# Designing a minibinder for a CYTH domain-containing protein

The target is a CYTH domain-containing protein from Chloroflexota.

Target sequence: MIRIRKTYTGVNPELLYAEIRDFTLKQGAVRGEDKLETYTLPDQSADFITRGTLTFNVKGEPGKESLRVHIVGSARGETKLMLDADEAHFPQEKLNAIQEDLDFIFGSYEAEG

Starting binder sequence: QPASRESYDEVQARALQYPLKDDEAFELFFDFDKRVAELGVSAEEAVRRLRRLLARLERRARRARRRRRRQ

Here is the predicted structure of the unmutated complex.
């Protein structure tokens, strides 16, 4: 398993969700589950928190996950991204291509480590 | 059936604030989501697991605040 984390500031999590889904499908990945939910924080914020989950399956094996994507964020604050790839079924070159696409669109918003 | 759709959503909204400001909390939340999906637990069990996660995240945040005030 390869796990990649990224943190962005000022990135709409719904936009990041839609773009990373498109980048991943461009690599020929097989769609699994999509889940995108938005919440209001109960105590302190006029802001919304969005969580997104995308899964992609091994071709021909609908129950076998090759990539899982997790997003938590808000447009006014930070948005965090997790990519969790099964190396045996999701090639590194495709993972690199997805990251290049992410960097092209969102790289200037990436938070300093 | 879930114990309450509103109950799960309310607990999740509280829990989601911690991943935003803490990379380890983000990891914990991701692992929780993945584990619940893998196990296929009942809605009631998912709520119980989420409440345990929330309690863990809250304890972590309280410890961090106490350290900041002492520093």
């Amino acid at each position: 398993m390869i796990r990649i984390r990224k943190t962005y500031t000022g990135v709409n999590p719904e936009l990041l969700y839609a773009e990373i889904r498109d980048f991943t499908l461009k690599q020929g990945a097989v769609r699994g589950e999509d889940k995108l939910e938005t919440y209001t924080l109960p105590d302190q914020s006029a802001d919304f928190i969005t969580r997104g989950t995308l899964t992609f399956n091994v071709k021909g094996e609908p129950g076998k996950e090759s990539l899982r994507v997790h997003i938590v964020g808000s447009a006014r604050g930070e948005t965090k991204l997790m990519l969790d790839a099964d190396e045996a079924h999701f090639p590194q070159e495709k993972l690199n291509a997805i990251q290049e696409d992410l960097d092209f669109i969102f790289g200037s918003y990436e938070a300093e480590g | 059936q879930p114990a309450s759709r509103e109950s799960y959503d309310e607990v999740q909204a509280r829990a989601l604030q911690y991943p935003l400001k803490d990379d380890e909390a983000f990891e914990l939340f991701f692992d929780f989501d993945k584990r619940v999906a893998e196990l296929g637990v009942s809605a009631e069990e998912a709520v119980r697991r989420l409440r345990r996660l929330l309690a863990r995240l809250e304890r972590r945040a309280r410890r961090a605040r106490r350290r900041r005030r002492r520093q």

Every structure and binding outcome here comes from computation rather than measurement.

## The binder's helices and the target's strands

Do the binder swaps D9R and F30V reduce its affinity for the target?

Result: No, predicted affinity seems steady. In the binder's second helix, Phe30 rests against target Arg3, Arg68, His70, Met82 and Asp84. The smaller valine keeps only His70 and Met82, suggesting that the ring is dispensable. In the first helix, however, Arg9 adds a hydrogen bond to the backbone of target Thr38, which could mask a loss. Neither swap is kept.

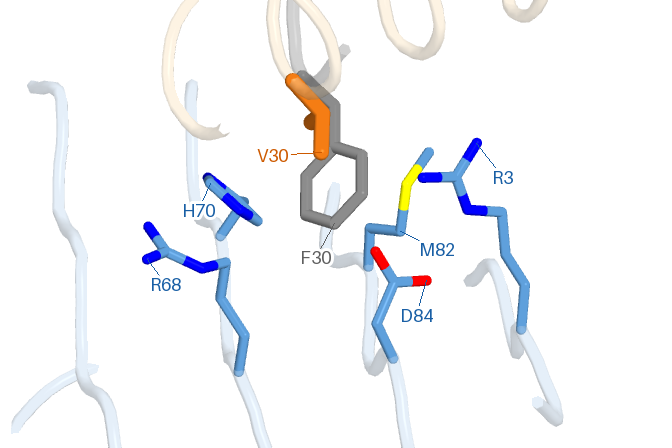
F30V beside target Arg3, Arg68, His70, Met82 and Asp84, with the old side chain gray, the new one orange and target residues blue. Each close-up shows one of several predicted models, with close polar atoms joined by dashes; the text counts only contacts that most of the models share.

Do Q17E and D33E leave the binder's affinity intact?

Result: No, predicted affinity drops. Binder Glu33 preserves aspartate's salt bridge to target Arg51 and hydrogen-bonds to target His70. Binder Gln17 only grazes the target, whereas Glu17 puts a negative charge near target Asp43. Either that repulsion or the longer acid at 33 could be responsible. The starting design stays.

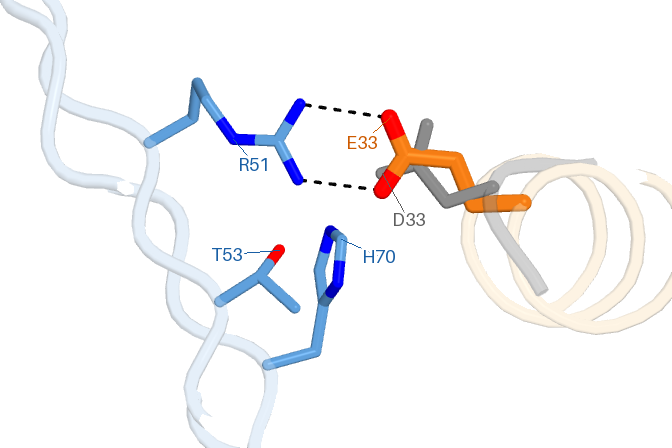
D33E with target Arg51, Thr53 and His70.

Is the design with R14K and P19A better, worse or tied?

Result: Better, by prediction. Binder position 14 loses a faint contact with target Pro42, and position 19 loses one with target Val72. Between them, binder Gln17 settles against target Leu41. The helix may sit more comfortably without proline, but the contacts explain little. Both swaps enter the best design so far.

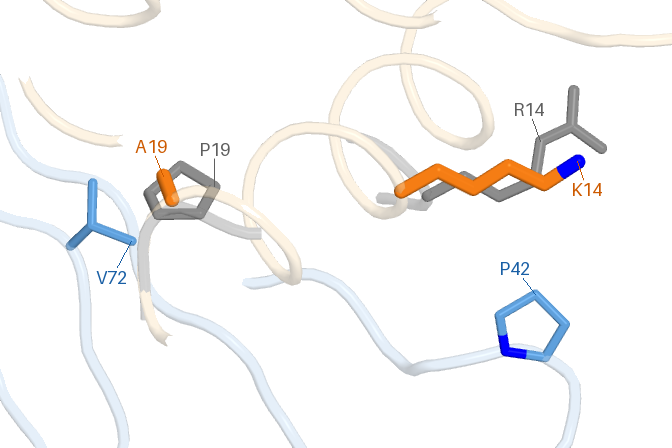
P19A and R14K with target Pro42 and Val72.

## Around target Arg51 and His70

If Q12Y and D33Y were made, would binding suffer?

Result: Yes, modelled binding would suffer greatly. Binder Asp33 forms salt bridges with target Arg51 and Arg68 in the best design so far. Tyrosine still hydrogen-bonds to Arg51 but offers no charge to this basic patch, a plausible cost. Binder Tyr12 also lacks glutamine's hydrogen bond to target Tyr39. Both swaps are dropped.

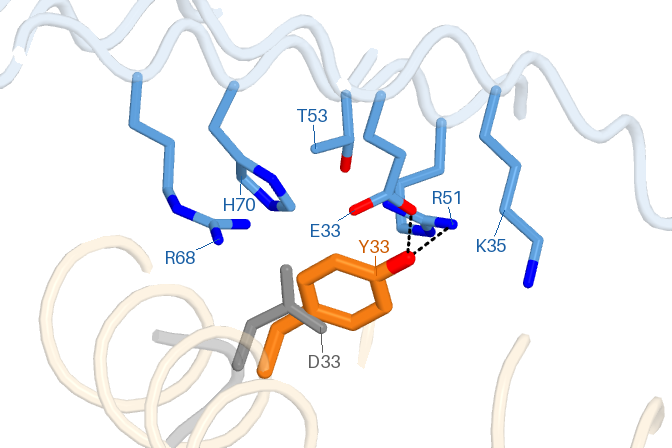
D33Y among target residues including Arg51, Thr53, Arg68 and His70.

How would F30R and D33E change the binder's engagement with the target?

Result: They sharply weaken predicted engagement and are discarded. The binder cannot be placed reliably, so its new contacts are unknown. Arginine would bring positive charge to where binder Phe30 meets target Arg3 and Arg68, making repulsion a reasonable guess, though D33E may contribute.

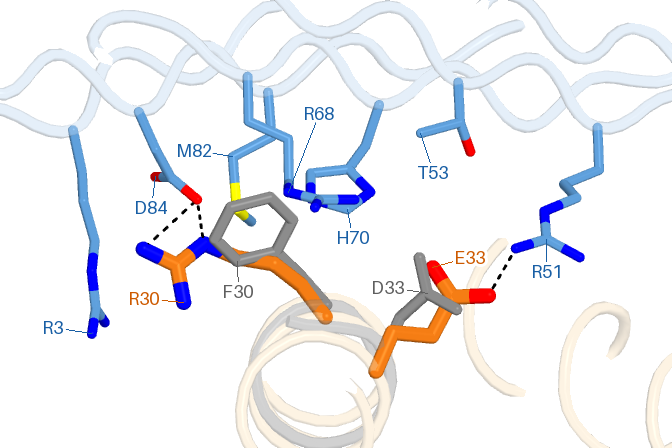
F30R and D33E with target residues including Arg3, Arg51, Arg68 and His70.

If the binder carried D9S and F29I, would its binding get stronger?

Result: No, computed binding would stay about the same. Binder Ser9 only brushes target Tyr39, which Asp9 leans on. Binder Ile29 trades phenylalanine's contacts with target Arg51 and His70 for a light touch on His70. These losses seem tolerable, but neither swap is adopted.

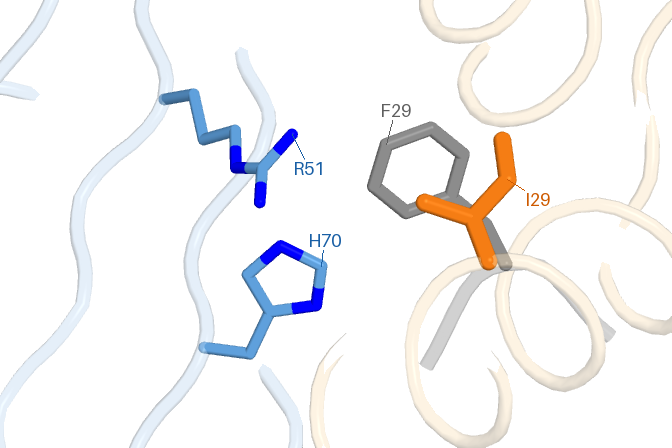
F29I beside target Arg51 and His70.

Do Q17A, F30L and K34H reduce the binder's affinity?

Result: Yes, predicted affinity falls steeply. Binder Ala17 largely withdraws from target Leu41 and Ile49, Leu30 retains only target His70 and Met82, and His34 loses lysine's salt bridge to target Asp84. The bridge from binder Asp31 to target Arg3 also disappears. The losses probably add up, and the design is set aside.

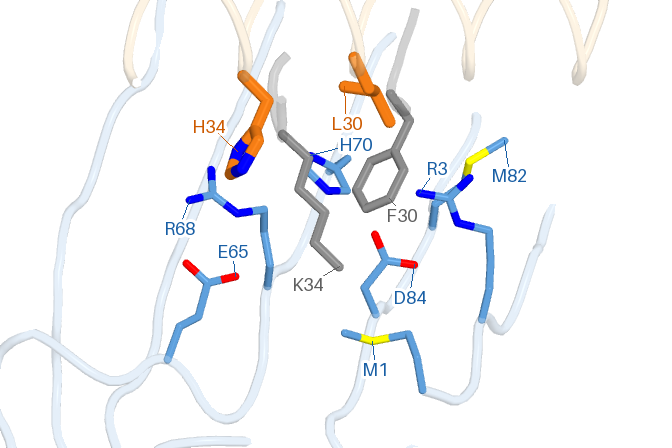
F30L and K34H with target residues including Arg68, His70, Met82 and Asp84.

## The patches at target Ile49 and Met82

Do Q12I, L20N and F30V leave affinity where it is?

Result: No, predicted affinity actually increases. Binder Ile12 stays against target Tyr39 without glutamine's hydrogen bonds. Asn20 keeps target Ile49 but releases Val72 and Gly73, while Val30 holds just target His70 and Met82. Meanwhile, binder Asp33 gains a hydrogen bond to target Thr53 and contact with His70. Less bulk may let the second helix seat differently, though no single swap can be credited. All three join the best design so far.

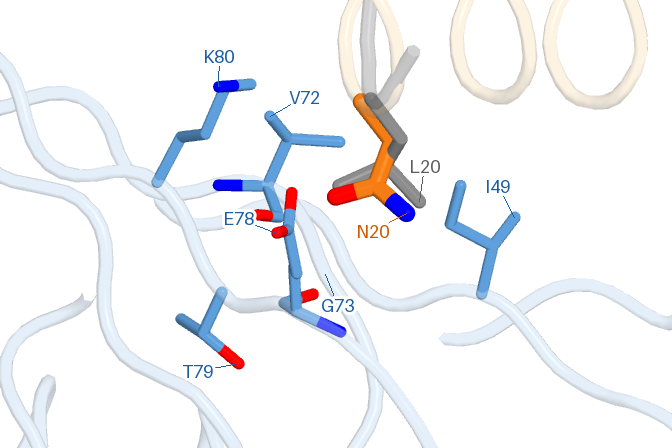
L20N with target residues including Ile49, Val72 and Gly73.

Which tag fits the design with L16M, N20L and A37K: better, worse or tie?

Result: Worse, as modelled, so it is not kept. Binder Met16 has the same partners as leucine, and Leu20 reaches beyond target Ile49 to Val72, Gly73 and Lys80. Binder Lys37 forms a salt bridge with target Glu33 but also approaches target Lys35 and Arg68, whose positive charges may outweigh that attraction.

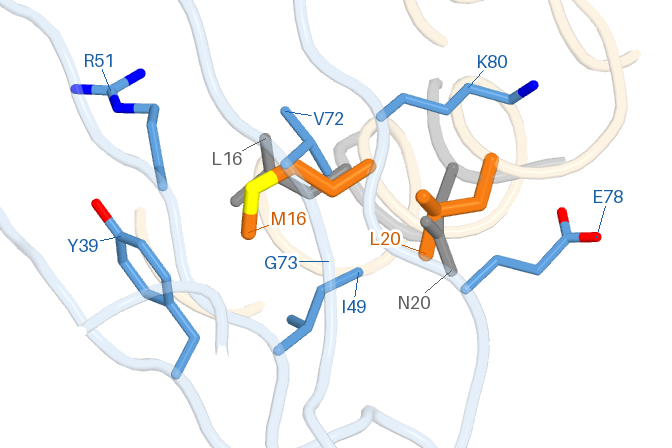
N20L and L16M with target residues including Tyr39, Ile49, Arg51 and Val72.

If Q17A, N20L and K34F were made, would binding suffer?

Result: Yes, binding is expected to suffer badly. Binder Phe34 still meets target Arg68 but cannot replace lysine's salt bridge to target Asp84. Binder Ala17 loosens contact with target Leu41, while Leu20 regains target Val72 and Gly73. This discarded design echoes the earlier loss of Gln17 and Lys34 together, suggesting that at least one matters.

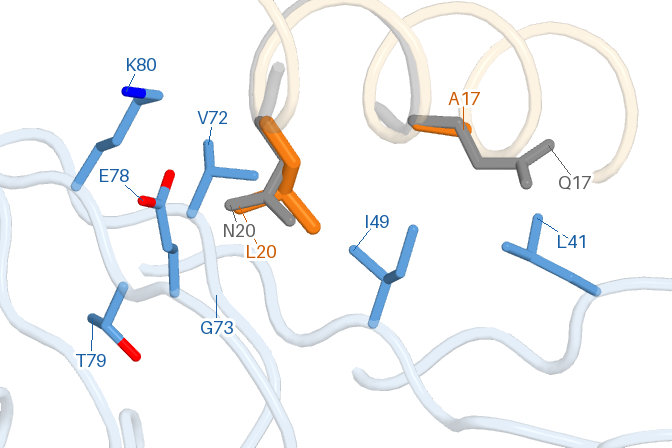
N20L and Q17A with target residues including Leu41, Ile49, Val72 and Gly73.

How would D9R and V30L change engagement with the target?

Result: They weaken computed engagement and are left behind. Binder position 9 stays against target Tyr39. Although larger than valine, binder Leu30 loses target Met82, and nearby Asp33 loses its contacts with target Thr53 and His70. Shape may therefore matter at position 30 as well as hydrophobicity.

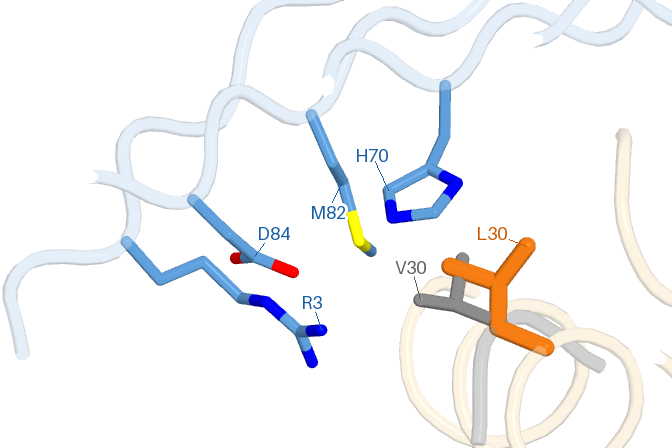
V30L with target Arg3, His70, Met82 and Asp84.

## The target's Pro42 loop and neighbouring strands

If the binder carried A13S, K14Y and E27D, would binding get stronger?

Result: No, predicted binding would stay about level. Binder Ser13 meets target Pro42 more fully than alanine does, and Tyr14 takes over lysine's contact with that proline. Binder Asp27 leaves target Met82 but pairs with target Arg3 as well as Arg5. These exchanges appear to balance, and none is carried forward.

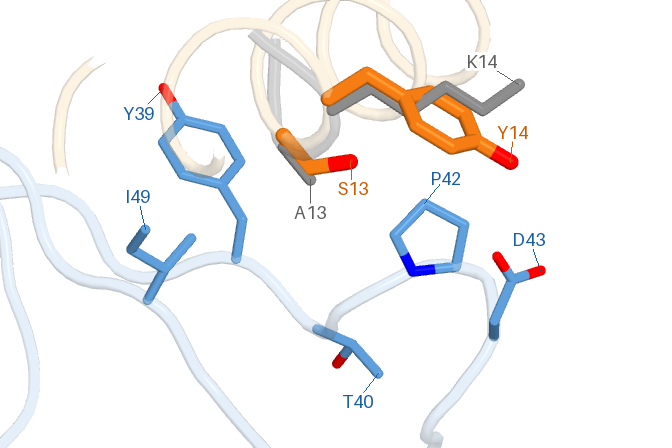
A13S and K14Y with target residues including Tyr39, Pro42 and Asp43.

Do E10L and N20Y reduce the binder's affinity?

Result: Yes, modelled affinity decreases greatly. Binder Leu10 makes fuller contact with target Pro42, and Tyr20 spreads from target Ile49 across Val72, Gly73 and Glu78. The added contacts do not explain the decline, though a bulky ring may be awkward here. Neither swap stays.

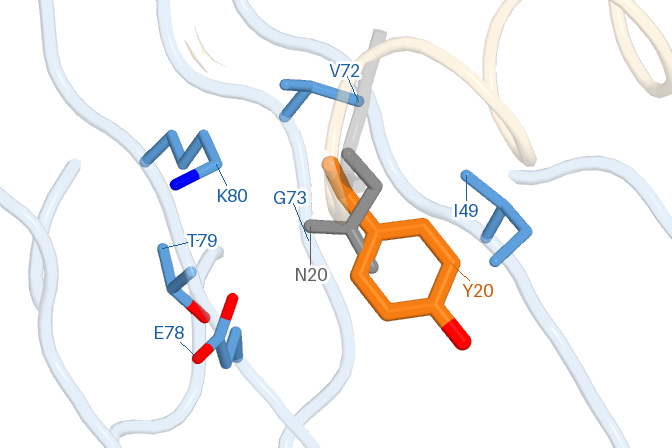
N20Y with target residues including Ile49, Val72, Gly73 and Glu78.

## The second helix and the target's basic face

Do Q17Y, E27W and V30N leave affinity intact?

Result: No, predicted affinity drops. Binder Tyr17 maintains contact with target Leu41. Trp27 keeps target Met82 but forfeits the salt bridge to Arg5. Asn30 adds a hydrogen bond to target His70, yet its polar amide may suit neighbouring Met82 less well than valine does. The best design so far is unchanged.

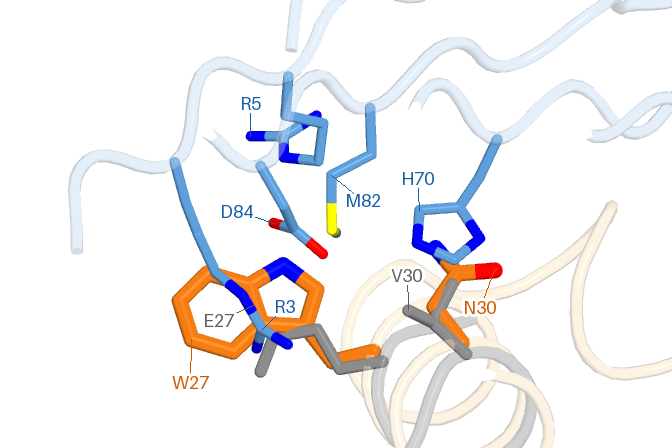
V30N and E27W with target Arg3, Arg5, His70, Met82 and Asp84.

Is the design with E10D, A19T and D33E better, worse or tied?

Result: Far worse, by prediction, and it is dropped. Binder positions 10 and 19 only skim the target before and after. Binder Glu33 keeps the salt bridge to target Arg51 but loses aspartate's hydrogen bond to Thr53 and contact with Hist70's ring position in the target. The extra methylene probably misplaces the acid, although the other swaps could affect the first helix.

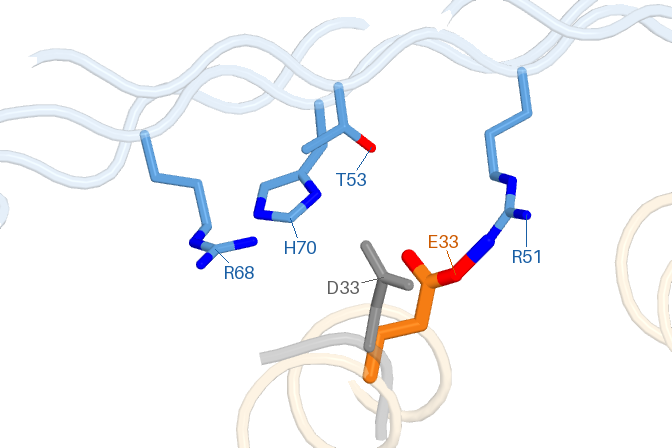
D33E with target Arg51, Thr53, Arg68 and His70.

If E10F and V30E were made, would binding suffer?

Result: Yes, computed binding would suffer heavily. Binder Phe10 lies against target Pro42. Glu30 hydrogen-bonds to target His70 but leaves Met82, and binder Asp33 loses target Thr53 and His70. A charge on this partly hydrophobic patch, one helical turn from Asp33, may be costly. Both swaps are rejected.

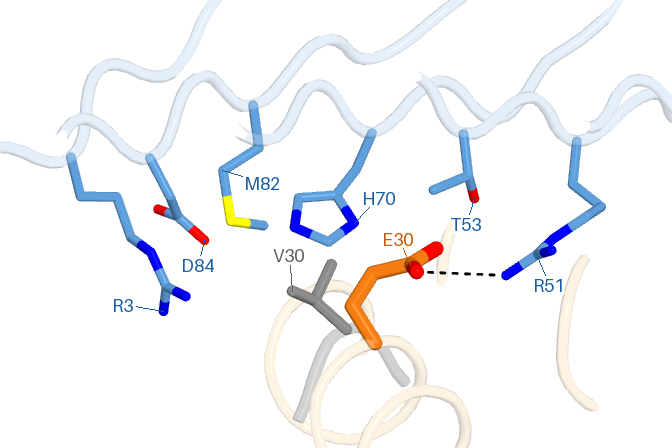
V30E with target residues including Thr53, His70, Met82 and Asp84.

How would Y8L and E27S change engagement with the target?

Result: They leave predicted engagement essentially unchanged. Binder position 8 gives up only a marginal contact with target Tyr39. Binder Ser27 replaces the salt bridge to target Arg5 with hydrogen bonds to Arg3 and Arg5, so a small polar group may suffice there. Neither swap is retained.

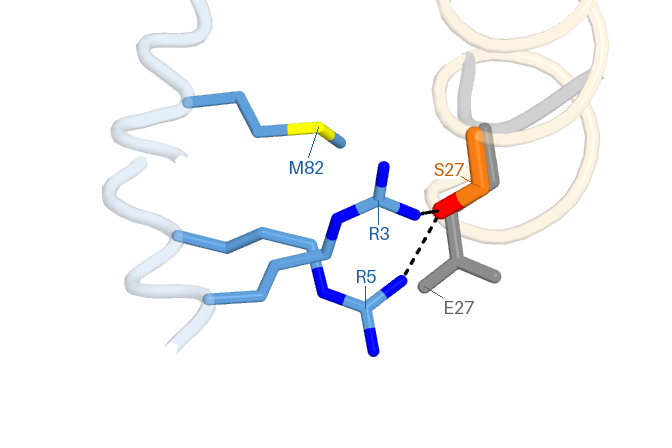
E27S with target Arg3, Arg5 and Met82.

## The whole interface

The best design overall carries Q12I, R14K, P19A, L20N and F30V. It is predicted to bind far better than the start, with a confidently modelled interface.

Final binder sequence: QPASRESYDEVIAKALQYANKDDEAFELFVDFDKRVAELGVSAEEAVRRLRRLLARLERRARRARRRRRRQ

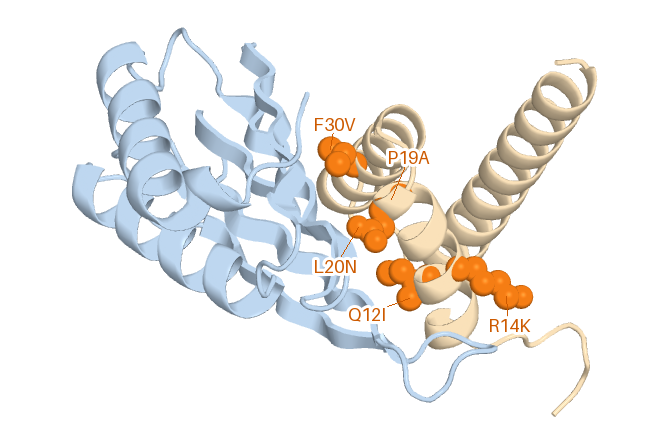
The final complex, with the target pale blue, the binder pale orange and side chains that differ from the start as orange spheres.

The predictions favor a hydrophobic centre bordered by matched charges. Binder Leu16 lies against target Tyr39, Ile49, Arg51 and Val72, while binder Phe26 covers target His70, Val72, Lys80, Leu81 and Met82. Binder Asp23 and Asp31 pair with target Lys80 and Arg3, respectively. Positions 23, 26 and 31 are never swapped, so their importance rests on contacts alone.

In the binder's second helix, the predictions favor a short acid at 33, reaching target Arg51 and Thr53, and compact, nonpolar valine at 30, where phenylalanine also seems acceptable. They favor lysine at 34, opposite target Asp84, and an acid or serine at 27. In the first helix, they favor Gln17 beside target Leu41 and Asn20 beside target Ile49.

Since the swaps always come in groups, what to avoid is an inference: glutamate or tyrosine at binder position 33; leucine, asparagine or a charge at 30; large hydrophobic side chains at 20; and removing Gln17 and Lys34 together. Extra contacts alone do not reliably improve predicted binding to this target.